Scientist: The target is a bacterial HicA family toxin, from a type II toxin-antitoxin system, and the binder is an antibody Fv.

Target: MPPLPIISGKEAIKIFLKAGFEIKRQKGSHVHLVKGKYHITIPLHDQIKRGTLRSAIRQAGMTVEDFLSHME

Starting Fv: VH: EVKLEESGAELVRPGASVTLSCAASGYTISDHNMHWVKQPPVGGLEWIGTLFPFEDVAAYNQNFKGRATLTADKSSSTAYMELRSLTSEDSAVYYCTRQRSSYGGGDDEDSLDYWGQGTSVTVSS VL: DIQMTQSPSSLSASLGGKVTITCQSSQDIEGHLGWYQHKPGKGPRLLIHYASKLEPDIPSRFSGSGSGRDYSFSISNLEPEDTATYYCLQYYDFPATFGAGTKLELK

Where is the site?

Colleague: It spans the target's helical Lys10, Ile13 and Lys14, strand residues Glu22 to Lys27 and Val31, and loop residues Gly28, Ser29 and Leu44. Binder residues are marked heavy or light, numbered sequentially along each chain. All structures and binding effects here are computed, not measured.

Scientist: Does changing heavy phenylalanine 54 to leucine, valine 57 to threonine and aspartate 110 to serine make a better binder?

Colleague: No, a far worse one is predicted. In CDR-H2, heavy Phe54 rests against target Lys10 and Leu44, and heavy Val57 against Lys14. In CDR-H3, heavy Asp110 hydrogen-bonds to the target's Gly28 backbone. The variant has no reliable pose, so the cause is unclear.

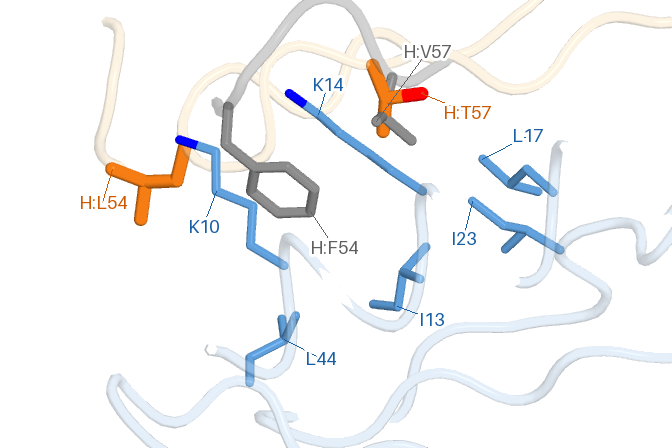
Heavy valine 57 to threonine and phenylalanine 54 to leucine near target Lys10, Lys14 and Leu44, with old side chains gray, new ones orange and target residues blue. The close-ups each come from a single predicted structure, whose polar contacts are dashed; the text follows the consensus of the predictions, so the two can differ.

Scientist: Take heavy phenylalanine 52 to glutamine, glutamate 55 to aspartate and serine 102 to lysine, with light phenylalanine 94 to tyrosine. Stronger or weaker?

Colleague: Much weaker, by prediction, with no dependable pose. In the parent sequence, heavy Phe52 covers target Ile23, Gln26 and Val31, heavy Glu55 pairs with Lys14, and heavy Ser102 grazes Gln26. Light Phe94 lies along target Ile23 to Arg25. Polar glutamine may suit that largely greasy patch poorly, but no edit is isolated.

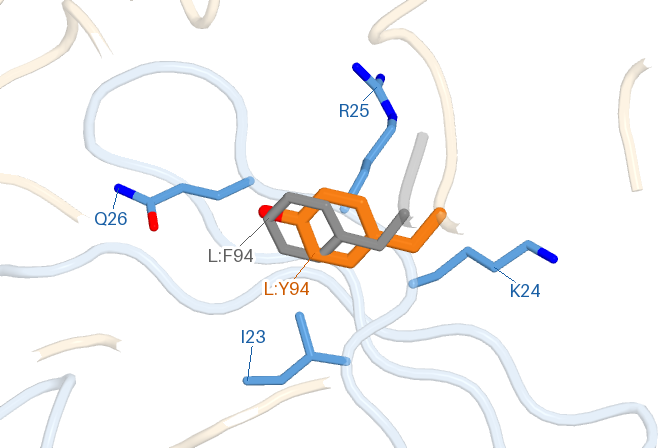
Light phenylalanine 94 to tyrosine beside target Ile23 to Gln26.

Scientist: With just heavy phenylalanine 54 to glutamine, would binding suffer?

Colleague: Yes, it is expected to. The ring's packing on target Lys10 and Leu44 gives way to a backbone hydrogen bond with Lys10. Heavy Glu55 now meets Leu44, and heavy Ser102 gains a backbone hydrogen bond with Gln26, but these apparently cannot replace the nonpolar contact.

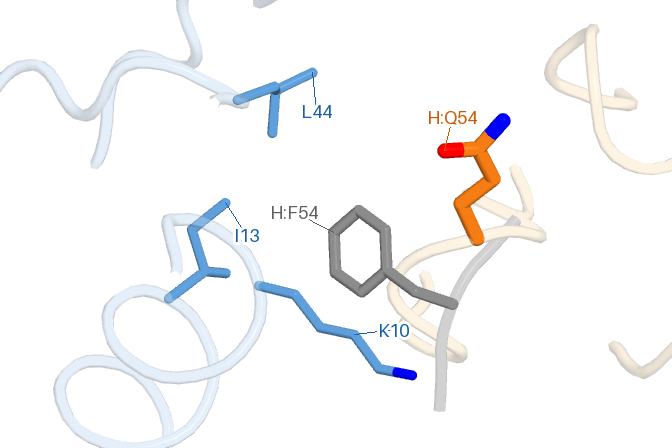
Heavy phenylalanine 54 to glutamine near target Lys10, Ile13 and Leu44.

Scientist: Would heavy glutamine 99 to tryptophan make the binder better?

Colleague: Probably, yes; it is predicted to improve and becomes the parent sequence. This CDR-H3 position trades a hydrogen bond with target Gln26 for a glancing touch, while heavy Glu55 gains a backbone hydrogen bond with Lys14. The ring might brace the loops, but the contacts leave the gain largely unexplained.

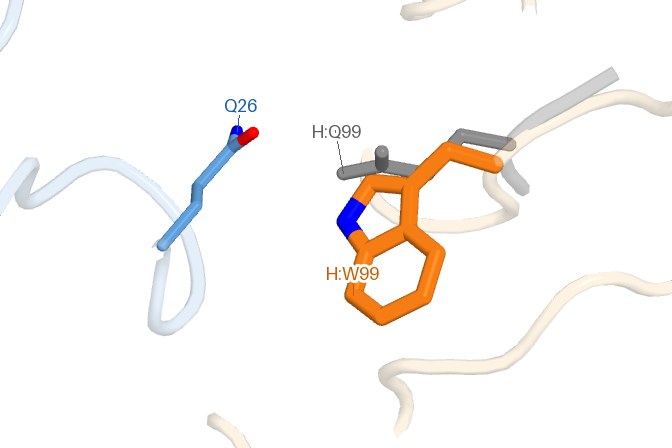
Heavy glutamine 99 to tryptophan beside target Gln26.

Scientist: Does binding improve with heavy alanine 58 to glutamate and glycine 104 to tyrosine, plus light aspartate 93 to glycine and phenylalanine 94 to leucine?

Colleague: No, computed binding is far worse. Light Asp93 in CDR-L3 loses its salt bridges to target Lys24 and Arg25, and light Leu94 keeps the backbone bond to Lys24 but stops packing on Arg25. Heavy Glu58 makes no lasting contact, and heavy Tyr104 only brushes target Asp46. Despite new polar contacts elsewhere, the loosened hold on that basic strand plausibly costs most.

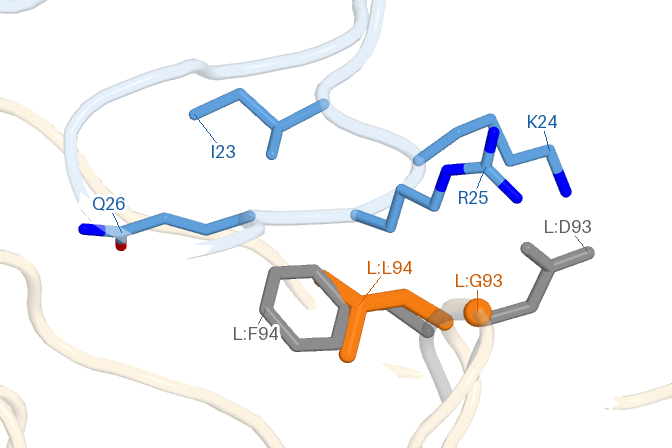
Light phenylalanine 94 to leucine and aspartate 93 to glycine beside target Ile23 to Gln26.

Scientist: Is heavy glutamate 55 to tyrosine stronger or weaker than the parent sequence?

Colleague: Weaker, in the prediction. Heavy Tyr55 packs on target Lys10 and Leu44 but gives up the backbone bond with Lys14. Heavy Phe52 also loses Val31, and heavy Asp110 loses Gly28. Heavy Phe54 already occupies that patch, so the rings may compete.

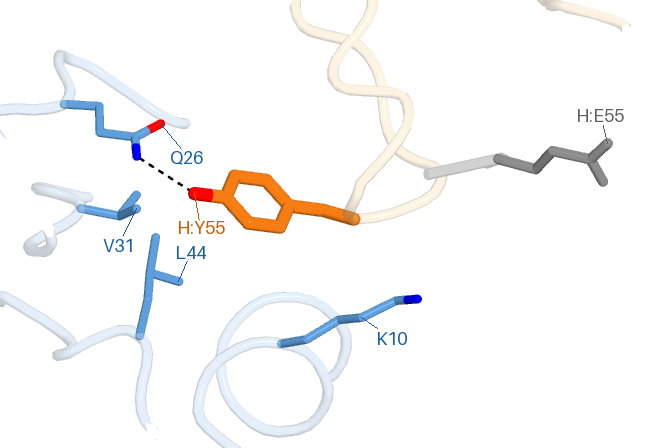
Heavy glutamate 55 to tyrosine near target Lys10, Gln26, Val31 and Leu44, with the old binder laid onto the new pose.

Scientist: Would binding suffer from heavy phenylalanine 52 to methionine, phenylalanine 54 to lysine and valine 57 to isoleucine, with light phenylalanine 94 to tyrosine?

Colleague: No, modelled binding improves, and all four edits carry forward. Heavy Ile57 reaches target Lys10 and Ile13 as well as Lys14. Heavy Met52 keeps Gln26, Val31 and Leu44 but loses Ile23. Heavy Lys54 only skims Lys10, while heavy Glu55 settles on Leu44. Light Tyr94 preserves the old contacts. Fuller nonpolar coverage of the helix may help, though the credit is shared.

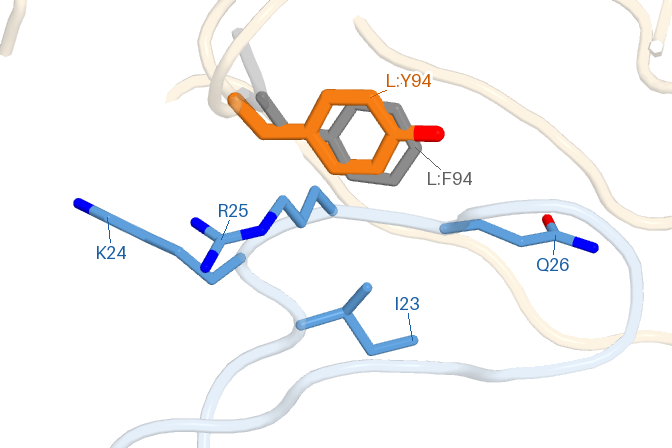
Light phenylalanine 94 to tyrosine against target Ile23 to Gln26.

Scientist: Would heavy asparagine 33 to glycine and isoleucine 57 to threonine, with light tyrosine 92 to arginine and tyrosine 94 to leucine, help?

Colleague: Probably not; the prediction looks far worse, without a trustworthy pose. Glycine cannot supply the side-chain hydrogen bond from heavy Asn33 in CDR-H1 to target Gln26. Threonine and leucine offer less packing surface to the helix and strand, and arginine puts positive charge near target Arg25. Any could contribute.

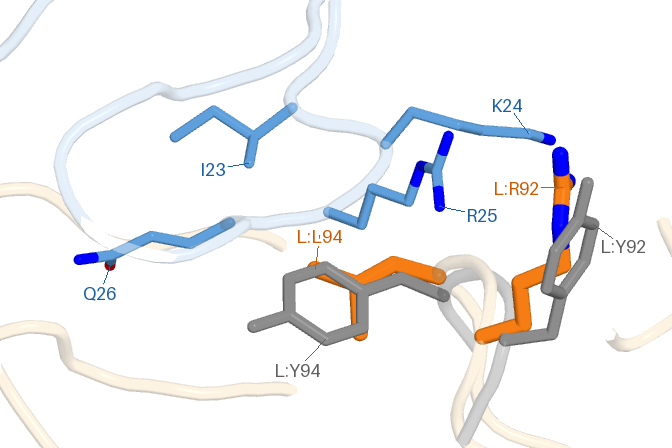
Light tyrosine 94 to leucine and tyrosine 92 to arginine near target Ile23 to Gln26.

Scientist: Do heavy methionine 52 to threonine, lysine 54 to glutamate and alanine 59 to methionine make a better binder?

Colleague: No, a much poorer one is expected, with no credible pose. Threonine may be too short to cover target Gln26, Val31 and Leu44 as heavy Met52 does, and methionine may crowd Ile23, where heavy Ala59 fits. Glutamate near target Lys10 sounds attractive but does not rescue the combination.

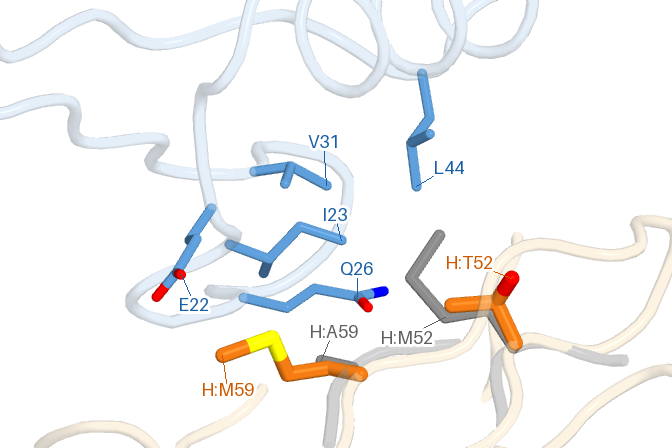
Heavy methionine 52 to threonine and alanine 59 to methionine near target Ile23, Gln26, Val31 and Leu44.

Scientist: Which describes heavy isoleucine 29 to leucine, glutamate 55 to tyrosine and aspartate 110 to asparagine: stronger or weaker?

Colleague: Stronger, as predicted, so this becomes the parent sequence. Heavy Tyr55 takes over the glutamate's packing on target Lys10 and Leu44, and heavy Asp56 gains a backbone hydrogen bond with Lys14. Heavy 29 and 110 make no steady contact before or after. With heavy Phe54 gone, tyrosine may now have room, though the other edits could act indirectly.

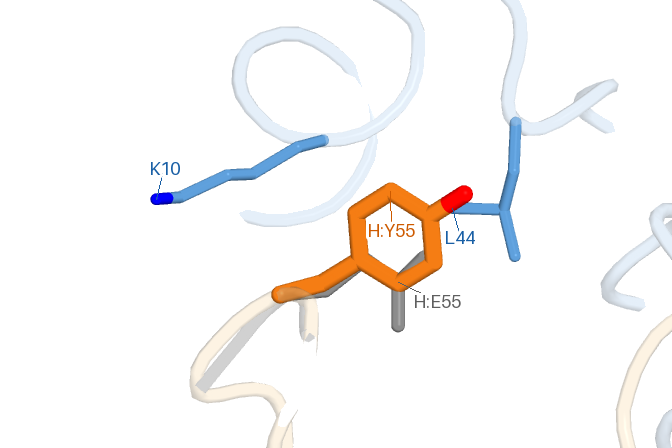
Heavy glutamate 55 to tyrosine beside target Lys10 and Leu44.

Scientist: Would heavy tyrosine 55 to leucine, isoleucine 57 to tyrosine and alanine 58 to leucine, with light aspartate 93 to tryptophan, hurt binding?

Colleague: Yes, severely, in the model, and the pose shifts. Heavy Leu55 still packs, adding target Ile13, but heavy Tyr57 moves from Lys10, Ile13 and Lys14 to Leu17 and Ile23. Heavy Leu58 makes no stable contact. Light Trp93 reaches target His32, Val34 and His39 but forfeits the Arg25 salt bridge. The added bulk seems to displace the binder.

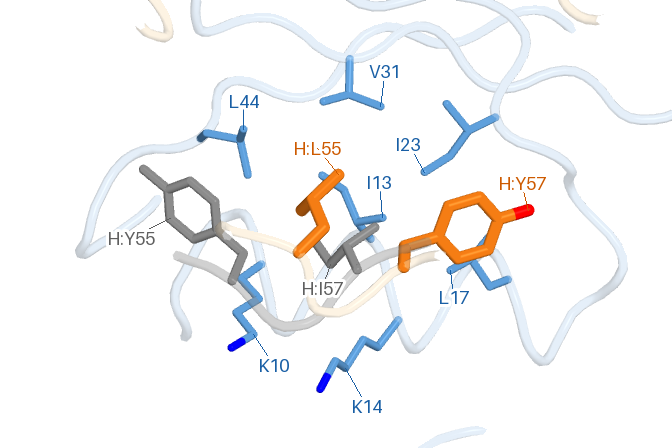
Heavy tyrosine 55 to leucine and isoleucine 57 to tyrosine near target Lys10, Ile13, Leu17 and Ile23.

Scientist: Would heavy asparagine 33 to serine, tyrosine 55 to glutamate, aspartate 56 to glutamine and isoleucine 57 to tyrosine be better?

Colleague: Probably not; predicted binding falls sharply, and no pose is convincing. These edits disturb hydrogen bonds with target Gln26 and Lys14, plus packing on the helix and Leu44. Tyrosine at heavy 57 is again suspect, but never appears alone.

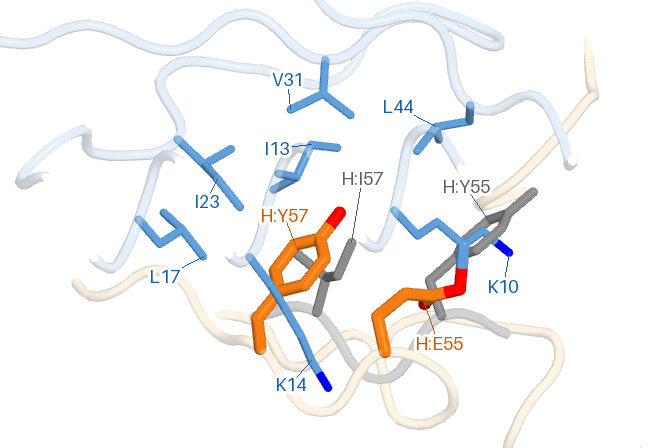
Heavy isoleucine 57 to tyrosine and tyrosine 55 to glutamate near target Lys10, Ile13, Lys14 and Leu44.

Scientist: Does heavy glycine 105 to aspartate improve the binder?

Colleague: No, it is predicted to be about the same. Neither residue at this CDR-H3 position steadily touches the target, so the charge apparently finds no partner. Heavy Asp56 loses its bond with target Lys14 at little evident cost.

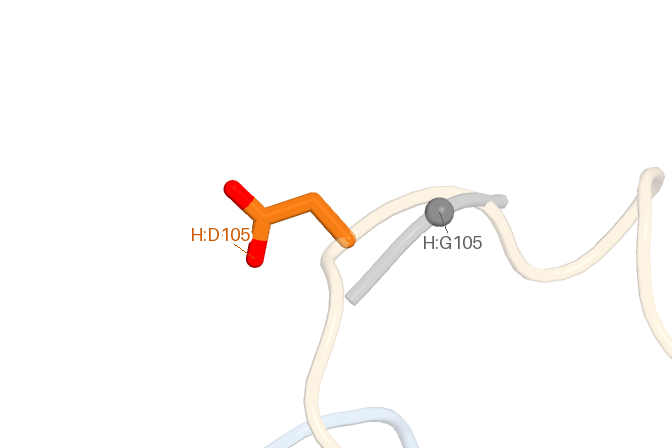
Heavy glycine 105 to aspartate, with no target residue close enough to draw.

Scientist: Is heavy proline 53 to valine, with light tyrosine 91 to leucine and tyrosine 92 to glutamate, stronger or weaker?

Colleague: Neither; computed binding is roughly equivalent. Heavy 53 and light 91 stay off the target, and light 92 still just grazes Arg25. Heavy Met52 and Trp99 gain packing on target Ile23 and Gln26, perhaps offsetting lost backbone bonds with Lys14 and Gln26.

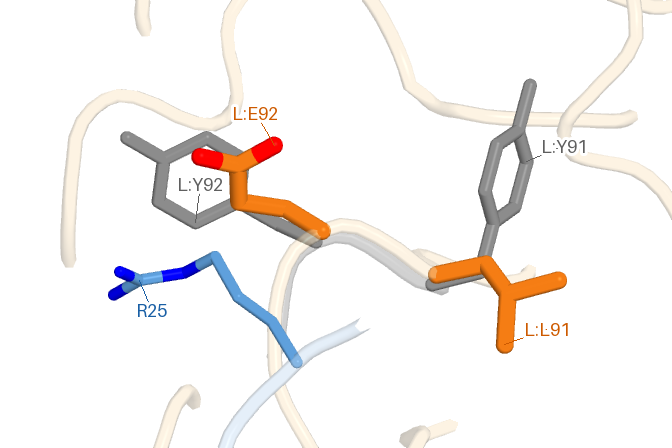
Light tyrosine 92 to glutamate and tyrosine 91 to leucine near target Arg25.

Scientist: With light tyrosine 92 to glutamate alone, would binding suffer?

Colleague: No, it is expected to hold steady. Like tyrosine, glutamate only brushes target Arg25, forming no salt bridge. Nearby opposite charge is apparently not enough.

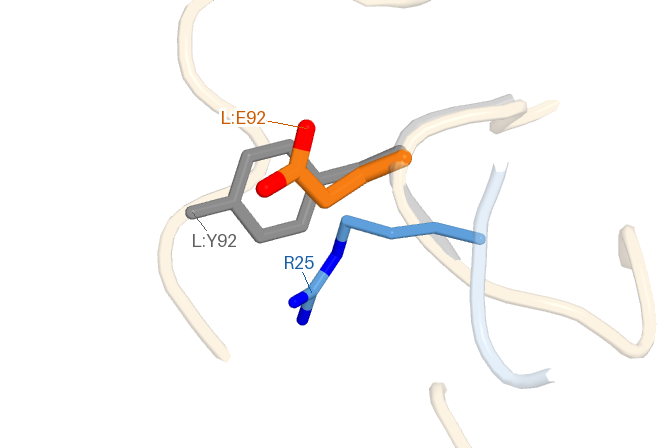
Light tyrosine 92 to glutamate beside target Arg25.

Scientist: Which design is best overall?

Colleague: The parent sequence with heavy Leu29, Met52, Lys54, Tyr55, Ile57, Trp99 and Asn110, and light Tyr94. It is predicted to bind far better than the start, with a confidently modelled interface.

Final Fv: VH: EVKLEESGAELVRPGASVTLSCAASGYTLSDHNMHWVKQPPVGGLEWIGTLMPKYDIAAYNQNFKGRATLTADKSSSTAYMELRSLTSEDSAVYYCTRWRSSYGGGDDENSLDYWGQGTSVTVSS VL: DIQMTQSPSSLSASLGGKVTITCQSSQDIEGHLGWYQHKPGKGPRLLIHYASKLEPDIPSRFSGSGSGRDYSFSISNLEPEDTATYYCLQYYDYPATFGAGTKLELK

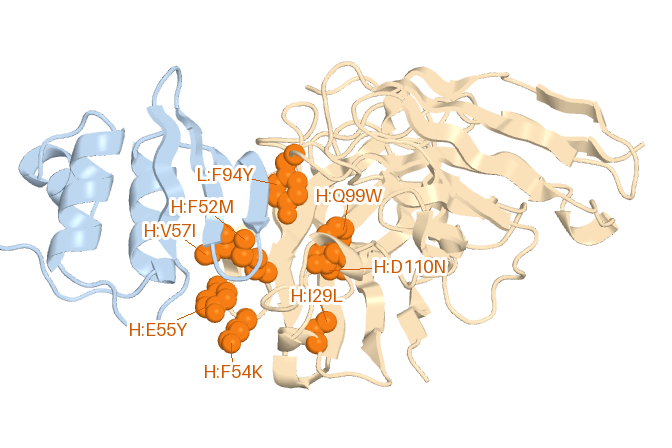
The final complex, with the target pale blue, the binder pale orange and side chains that differ from the start as orange spheres.

Scientist: What does this target want from a binder?

Colleague: The predictions favor nonpolar coverage of target Lys10, Ile13, Lys14 and Leu44, using isoleucine at heavy 57 and one ring at heavy 54 or 55 rather than both. Along the strand, they favor an aromatic at light 94, an acid at light 93 for target Arg25, and a small heavy Ala59 against Ile23. Around target Gln26, they favor heavy Asn33 for hydrogen bonding, Met52 for packing and Trp99 nearby. Heavy Tyr103 also covers target Leu44, while heavy Lys65 and Asp107 pair with Glu22 and Lys27.

They disfavor threonine or tyrosine at heavy 57, polar residues at heavy 52, leucine at light 94, and losing heavy Asn33 or light Asp93, though those warnings all come from combined edits. Extra acids without a close partner bring no predicted gain.